# Side-chain substitutions in a minibinder against DOPA-dioxygenase

The starting design was a helical, 92-residue minibinder that could not be placed reliably on its target, DOPA-dioxygenase from Saccharomycetales. All structures and binding effects here were computed from modelled interfaces rather than measured.

Target sequence: MSESRESTSTNATPFYGGIKSYDIHTYFDTEEEVKFAHQLRENVLKDFAKEIDEGKIRVYKFWEKPIGPHPVRMWELDFKDPEIFKVLVPYFQLNHGNLSVLIHPRTGNDLIDHTKHAMWLGSKLDLYIELL

Starting binder, the first baseline: KLFNLSEDERQEFYMELRYFFRYLRRLARKGASDEEILSLFSKFKNPKIALVANFFKDFFIEKYGSLSKFKDISDEEKDEFFEEFEKELRKQ

Computed backbone of the complex, before any changes:
Amino acid sequence: MSESRESTSTNATPFYGGIKSYDIHTYFDTEEEVKFAHQLRENVLKDFAKEIDEGKIRVYKFWEKPIGPHPVRMWELDFKDPEIFKVLVPYFQLNHGNLSVLIHPRTGNDLIDHTKHAMWLGSKLDLYIELL
Amino acid sequence: KLFNLSEDERQEFYMELRYFFRYLRRLARKGASDEEILSLFSKFKNPKIALVANFFKDFFIEKYGSLSKFKDISDEEKDEFFEEFEKELRKQ
């Protein structure tokens, strides 16, 4: 594919409808959940090492305290490429075990993206929406 | 490296500053003055985050012209700002 000077800043094909990216939050609270969540994150780092090295997936730290609107601890990742969605979302659907996982778009409206536009694997958690 | 941040520290401070932004915007919309907003940037006790917060303040002013703009930034503009900020923070 030929690049224009302006489009060399994009590393991904656009999502439908002006969605700019997706976030995936993996939640944990009990000791058993912590162990599972840690292993899941390690598996993502291993299984998607190439995509992470290329910057197509950004994996954030394993949080040791709840932050922002999240009611329990979590780790998260984001990505901007629909081809990543096609693989990574099924990966989480098949491998999240008993953990709650939030998958949501970023459209420019934080509240709606975390509520009306959200997808949950496992049990839905009550986010602190006043912080969105 | 200007701030000498580990990858974990950079991610932590980036995320803390995203929530700090929403707090500042809420205060600005409720009538907080620019002086009141500015004073909040000096409240960080951790020296490393204090430096990053000052960089964040300068980056915001460079992009929008003044602290008064906190009340006017939409969620979409906030996301665009933080995308740019994260790139600049990573260079540091």

## D75Q

D75Q ranked lower than the starting design. It removed a negative charge from the binder's helix 5, but neither version had a dependable pose, so contacts could not explain the result.

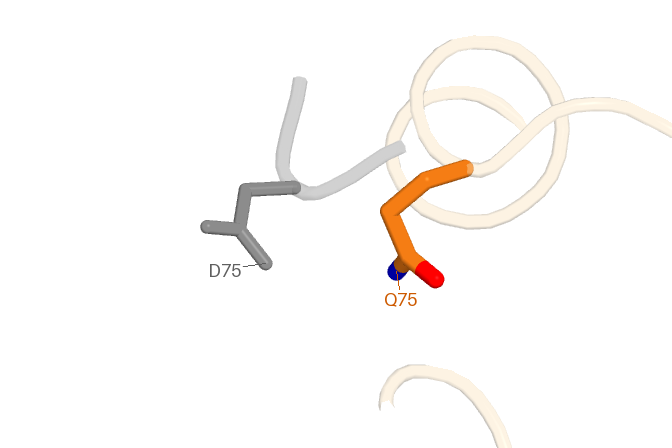
D75Q, with the old binder laid onto the new pose and no target residue near enough to draw; close-ups show old side chains in gray, new ones in orange and target residues in blue. Throughout, dashed lines are the polar contacts of just the one model drawn; the discussion ignores those that don't recur across predictions.

## Q11V and Y19L

Q11V with Y19L was predicted to bind more weakly than the baseline. Both replaced hydrogen-bonding side chains on helix 1 with aliphatic ones. The placement remained uncertain, and their effects could not be separated.

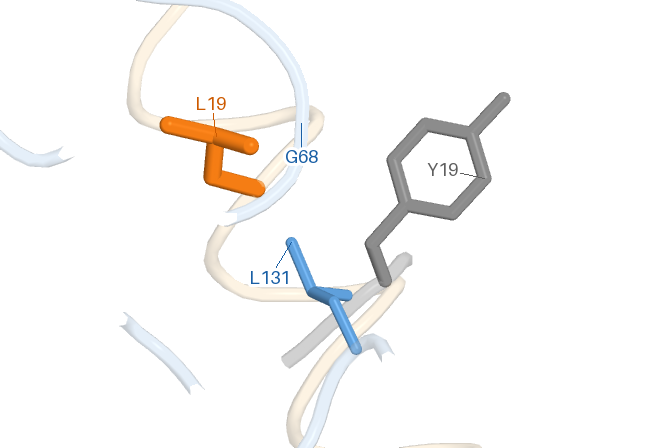
Y19L near target Gly68 and Leu131, with the old binder laid onto the new pose.

## I49L

I49L came out behind in the prediction. It only moved the branch point of a hydrophobic side chain in helix 3, and there was no settled interface to suggest why that mattered.

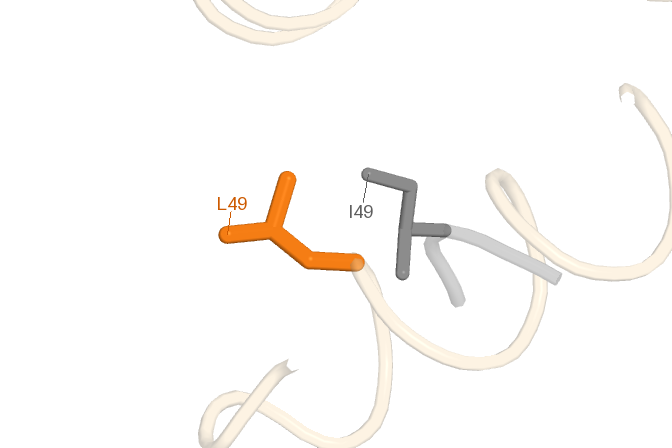
I49L, with no target residue close enough to draw.

## E76D and E83N

The pair E76D and E83N gave a predicted loss. One shortened an acidic side chain on helix 5 and the other swapped an acid for an amide, again without a trustworthy pose to interpret.

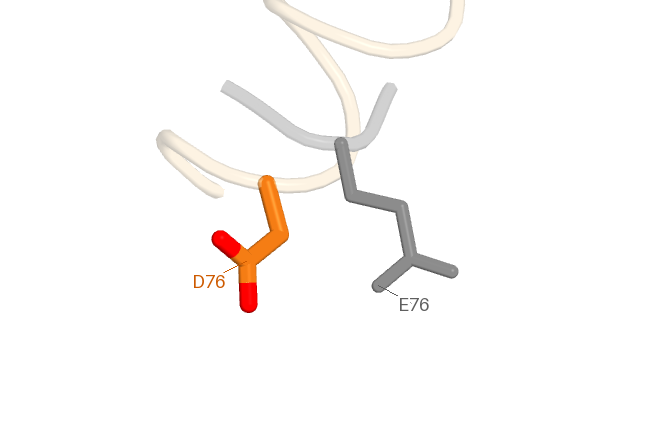
E76D, with the old binder laid onto the new pose and no target residue within drawing range.

## R22Y

R22Y was predicted to bind far more tightly and became the baseline. The binder now took a defined position, with Tyr22 on helix 1 resting against target Pro69, Asp110 and Leu132. An aromatic ring probably suited the nonpolar proline and leucine surfaces better than a flexible, charged arginine, even with an aspartate nearby.

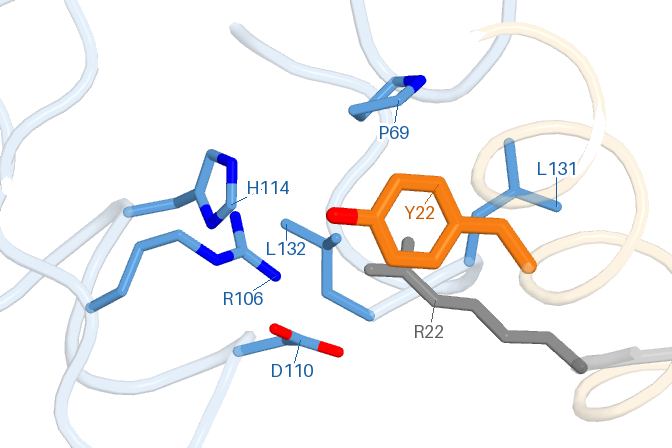
R22Y among target Pro69, Arg106, Asp110, His114, Leu131 and Leu132.

## Y22R and D79E

Combining Y22R with D79E ranked far lower. In the baseline, binder Tyr22 had met target Pro69, Asp110 and Leu132, while Asp79 on helix 5 formed a salt bridge with target Lys20. The variant had no reliable pose. Undoing the tyrosine substitution was the likely cause, although the longer acid at position 79 may have contributed.

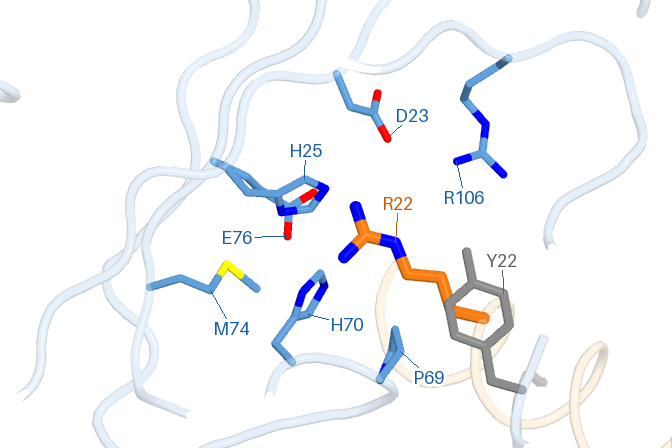
Y22R laid onto the earlier pose, near target residues including Pro69, His70 and Arg106.

## F3L and M15Y

F3L plus M15Y was expected to reduce affinity sharply. Binder Phe3, in a loop, had made no lasting target contact, whereas Met15 on helix 1 lay against target Tyr60, Lys61 and Trp63. After the substitutions, the placement became uncertain. A rigid tyrosine may not have fitted where methionine could bend, but F3L was not tested separately.

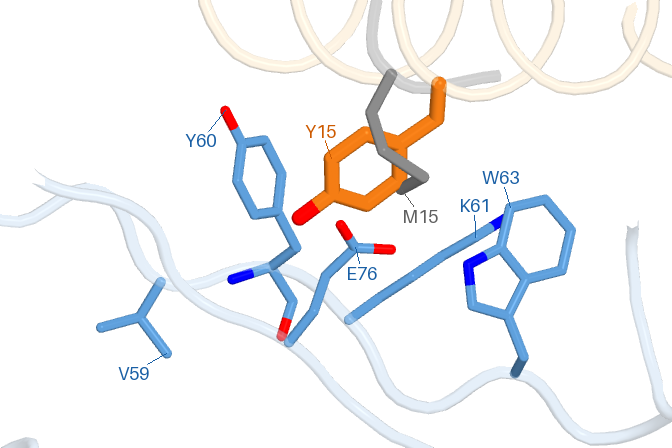
M15Y laid onto the earlier pose, beside target Val59, Tyr60, Lys61, Trp63 and Glu76.

## R26F and E83V

R26F with E83V produced a large predicted gain, and both joined Tyr22 in the baseline. On helix 1, Phe26 touched target Glu130 and Leu131 just as arginine had, plausibly giving the leucine a better hydrophobic partner. On helix 5, Glu83 had leaned on target Arg5, while Val83 made no consistent contact.

Elsewhere, binder Tyr22 reached target Leu131, and binder Asp75 gained a hydrogen bond to the backbone of target Asp110, despite their like charges. Binder Arg18 lost its salt bridge to target Glu76, and binder Arg29 its hydrogen bond to the backbone of target Leu132. Neither substitution was isolated, so the credit belonged to the pair.

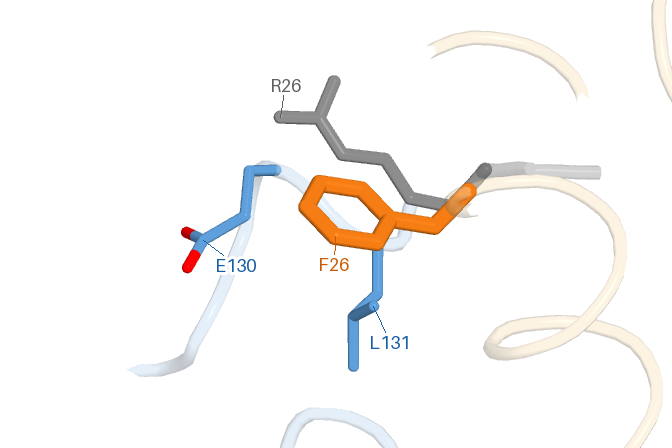
R26F beside target Glu130 and Leu131.

## M15Q and K87E

M15Q together with K87E fell far behind the new baseline in the prediction. Binder Gln15 kept methionine's contacts with target Tyr60 and Trp63 and added a hydrogen bond to target Glu76. Position 87 on helix 5 had no stable target contact in either form. Among other rearrangements, binder Tyr19 stopped packing against target Glu76, and binder Asp75 lost its hydrogen bond.

Stripping water from an amide beside aromatic rings may have cost more than the new bond returned, though the charge reversal at 87 could also have mattered.

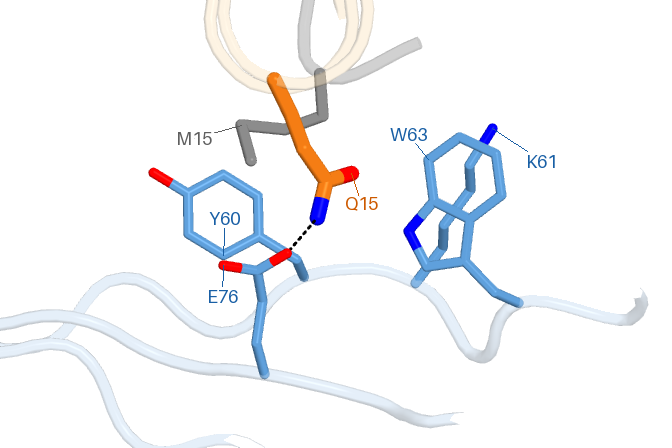
M15Q with target Tyr60, Lys61, Trp63 and Glu76.

## R25I and D75Y

The design carrying R25I and D75Y ranked far lower and could no longer be placed with confidence. Arg25 on helix 1 had only grazed target Asp110, Leu131 and Leu132, while binder Asp75 had bonded to the backbone of that Asp110. Tyrosine removed a like-charge pairing but may have been too bulky there; either substitution could have been responsible.

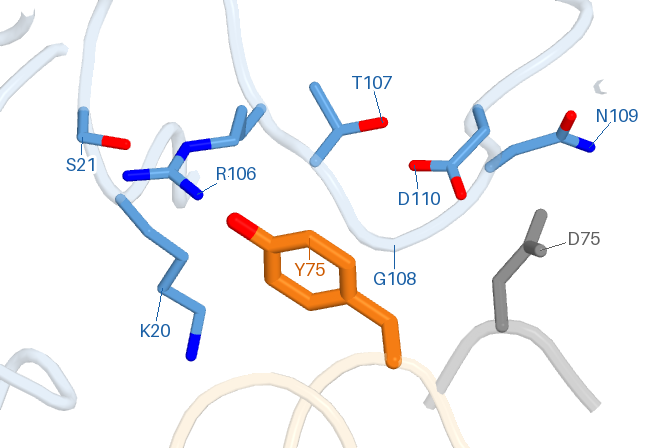
D75Y near target Lys20, Ser21 and the stretch from Arg106 to Asp110.

## Y19F

Y19F was predicted to bind far more weakly. Binder Tyr19 had nestled among target Trp63, Ile67, Gly68, Pro69, His70, Met74 and Glu76, hydrogen-bonding to His70 and Glu76. Phenylalanine retained the packing except against Glu76, but made neither bond. Farther off, binder Glu86 lost its salt bridge with target Arg58.

Since the two side chains differ only by a hydroxyl, this was good evidence that the pocket favored a polar tip as well as a ring.

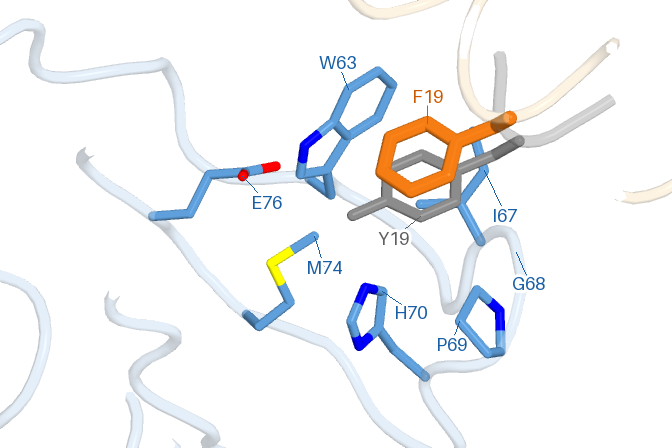
Y19F surrounded by target Trp63, Ile67, Gly68, Pro69, His70, Met74 and Glu76.

## R18Y and Y19L

Pairing R18Y with Y19L brought a large predicted loss. On helix 1, Tyr18 replaced a like-charge approach to target Arg106 with a hydrogen bond, seemingly a good trade. Binder Leu19, however, reached only target Trp63 and Ile67 and lacked tyrosine's hydrogen bonds. Given Y19F, the underfilled pocket probably outweighed any benefit at 18.

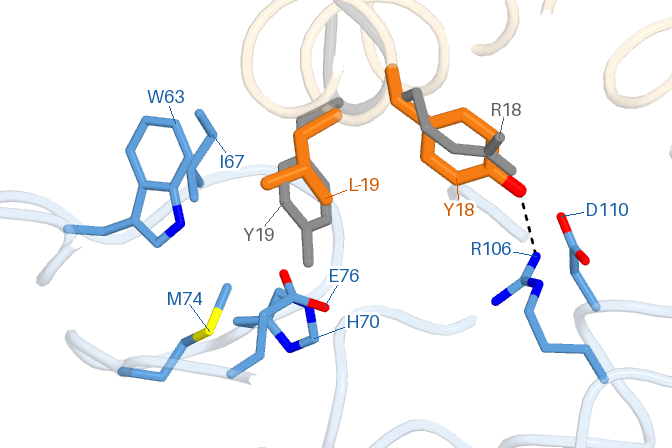
Y19L and R18Y with target residues including Trp63, Ile67, His70, Glu76 and Arg106.

## D8Q

D8Q ranked below the baseline. Asp8 on helix 1 had just brushed target Lys61, and Gln8 had no steady partner. Binder Glu12 lost its salt bridge to that lysine and binder Asp75 its hold on target Asp110, although new contacts appeared, including a salt bridge from binder Arg18 to target Asp23. The acid at 8 may have helped indirectly, by keeping the lysine's surroundings negative.

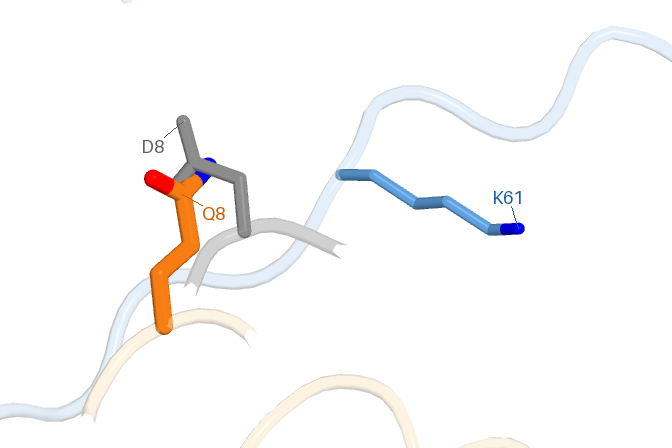
D8Q beside target Lys61.

## K69P

K69P left predicted binding about the same and was not carried forward. Neither residue at this helix 4 position engaged the target consistently. The salt bridge from binder Glu86 to target Arg58 disappeared here too, suggesting that it contributed little.

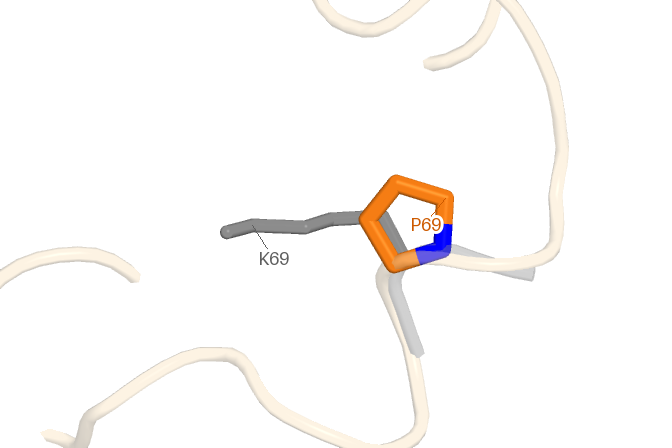
K69P, with no target residue near enough to show.

## R18E and R25Y

R18E with R25Y was expected to reduce affinity greatly, and the pose became unreliable. Binder Arg18 had sat near target Arg106, so an acid looked sensible on charge alone. Binder Arg25 had only skimmed target Asp110, Leu131 and Leu132. Those contacts did not explain the loss or single out either substitution.

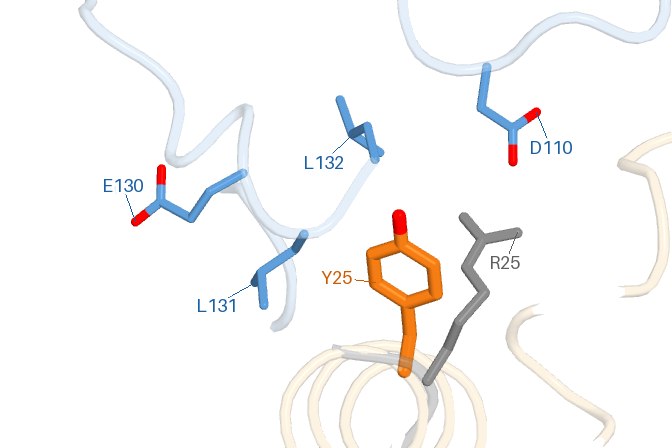
R25Y laid onto the earlier pose, near target Asp110, Glu130, Leu131 and Leu132.

## D8E and D75T

D8E plus D75T came out behind in the prediction. Binder Glu8 kept the charge but lost the light touch on target Lys61. Binder Thr75 lay against target Gly108, giving up aspartate's packing and backbone hydrogen bond at target Asp110. Those interactions may have been worth the charge repulsion, though the change at 8 confounded the comparison.

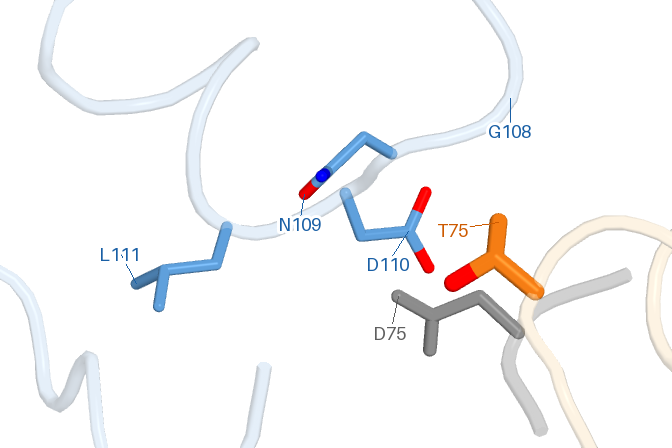
D75T beside target Gly108, Asn109, Asp110 and Leu111.

## R18D

R18D was predicted to bind more weakly. Binder Asp18 did not pair with target Arg106, the arginine's former neighbor. Instead, the pose shifted, and it touched target Ser2 and hydrogen-bonded to its backbone. Relieving the repulsion apparently did not compensate for the rearrangement.

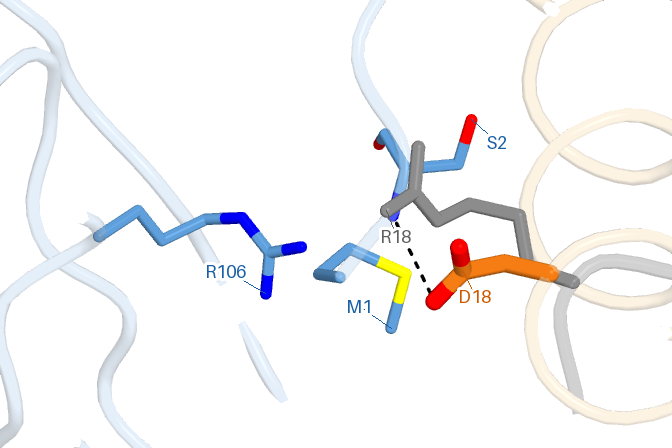
R18D with target Met1, Ser2 and Arg106.

## The final design and what this target wants

The best design overall carried R22Y, R26F and E83V. It ranked far higher than the start and had a confidently predicted interface.

Final binder: KLFNLSEDERQEFYMELRYFFYYLRFLARKGASDEEILSLFSKFKNPKIALVANFFKDFFIEKYGSLSKFKDISDEEKDEFFVEFEKELRKQ

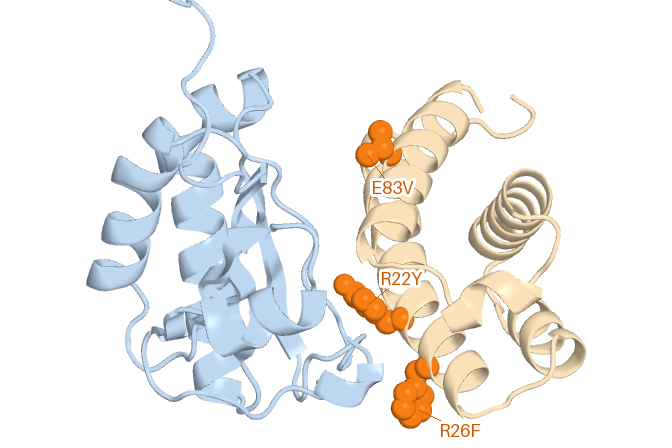
The final complex, with the target pale blue, the binder pale orange and side chains that differ from the start as orange spheres.

The predictions favored an interface carried by the binder's helix 1. Position 19 called for tyrosine, its ring enclosed and its hydroxyl bonded to target His70 and Glu76. Tyrosine also suited position 22, where it finally covered target Leu131 and Leu132 and hydrogen-bonded to Asp110. Flexible, nonpolar Met15 against target Tyr60 and Trp63, and Phe26 against target Glu130 and Leu131, were favored too, though only on evidence from paired substitutions.

Around that core, the predictions favored keeping binder Asp8 and Glu12 near target Lys61, binder Asp75 at target Asp110, and binder Arg18 and Arg25. They disfavored arginine at 22, loss of the hydroxyl at 19, and designs with glutamine or tyrosine at 15. No design that replaced the like-charged residue at 18 or 75 ranked higher, so an apparent repulsion was not reason enough for a substitution.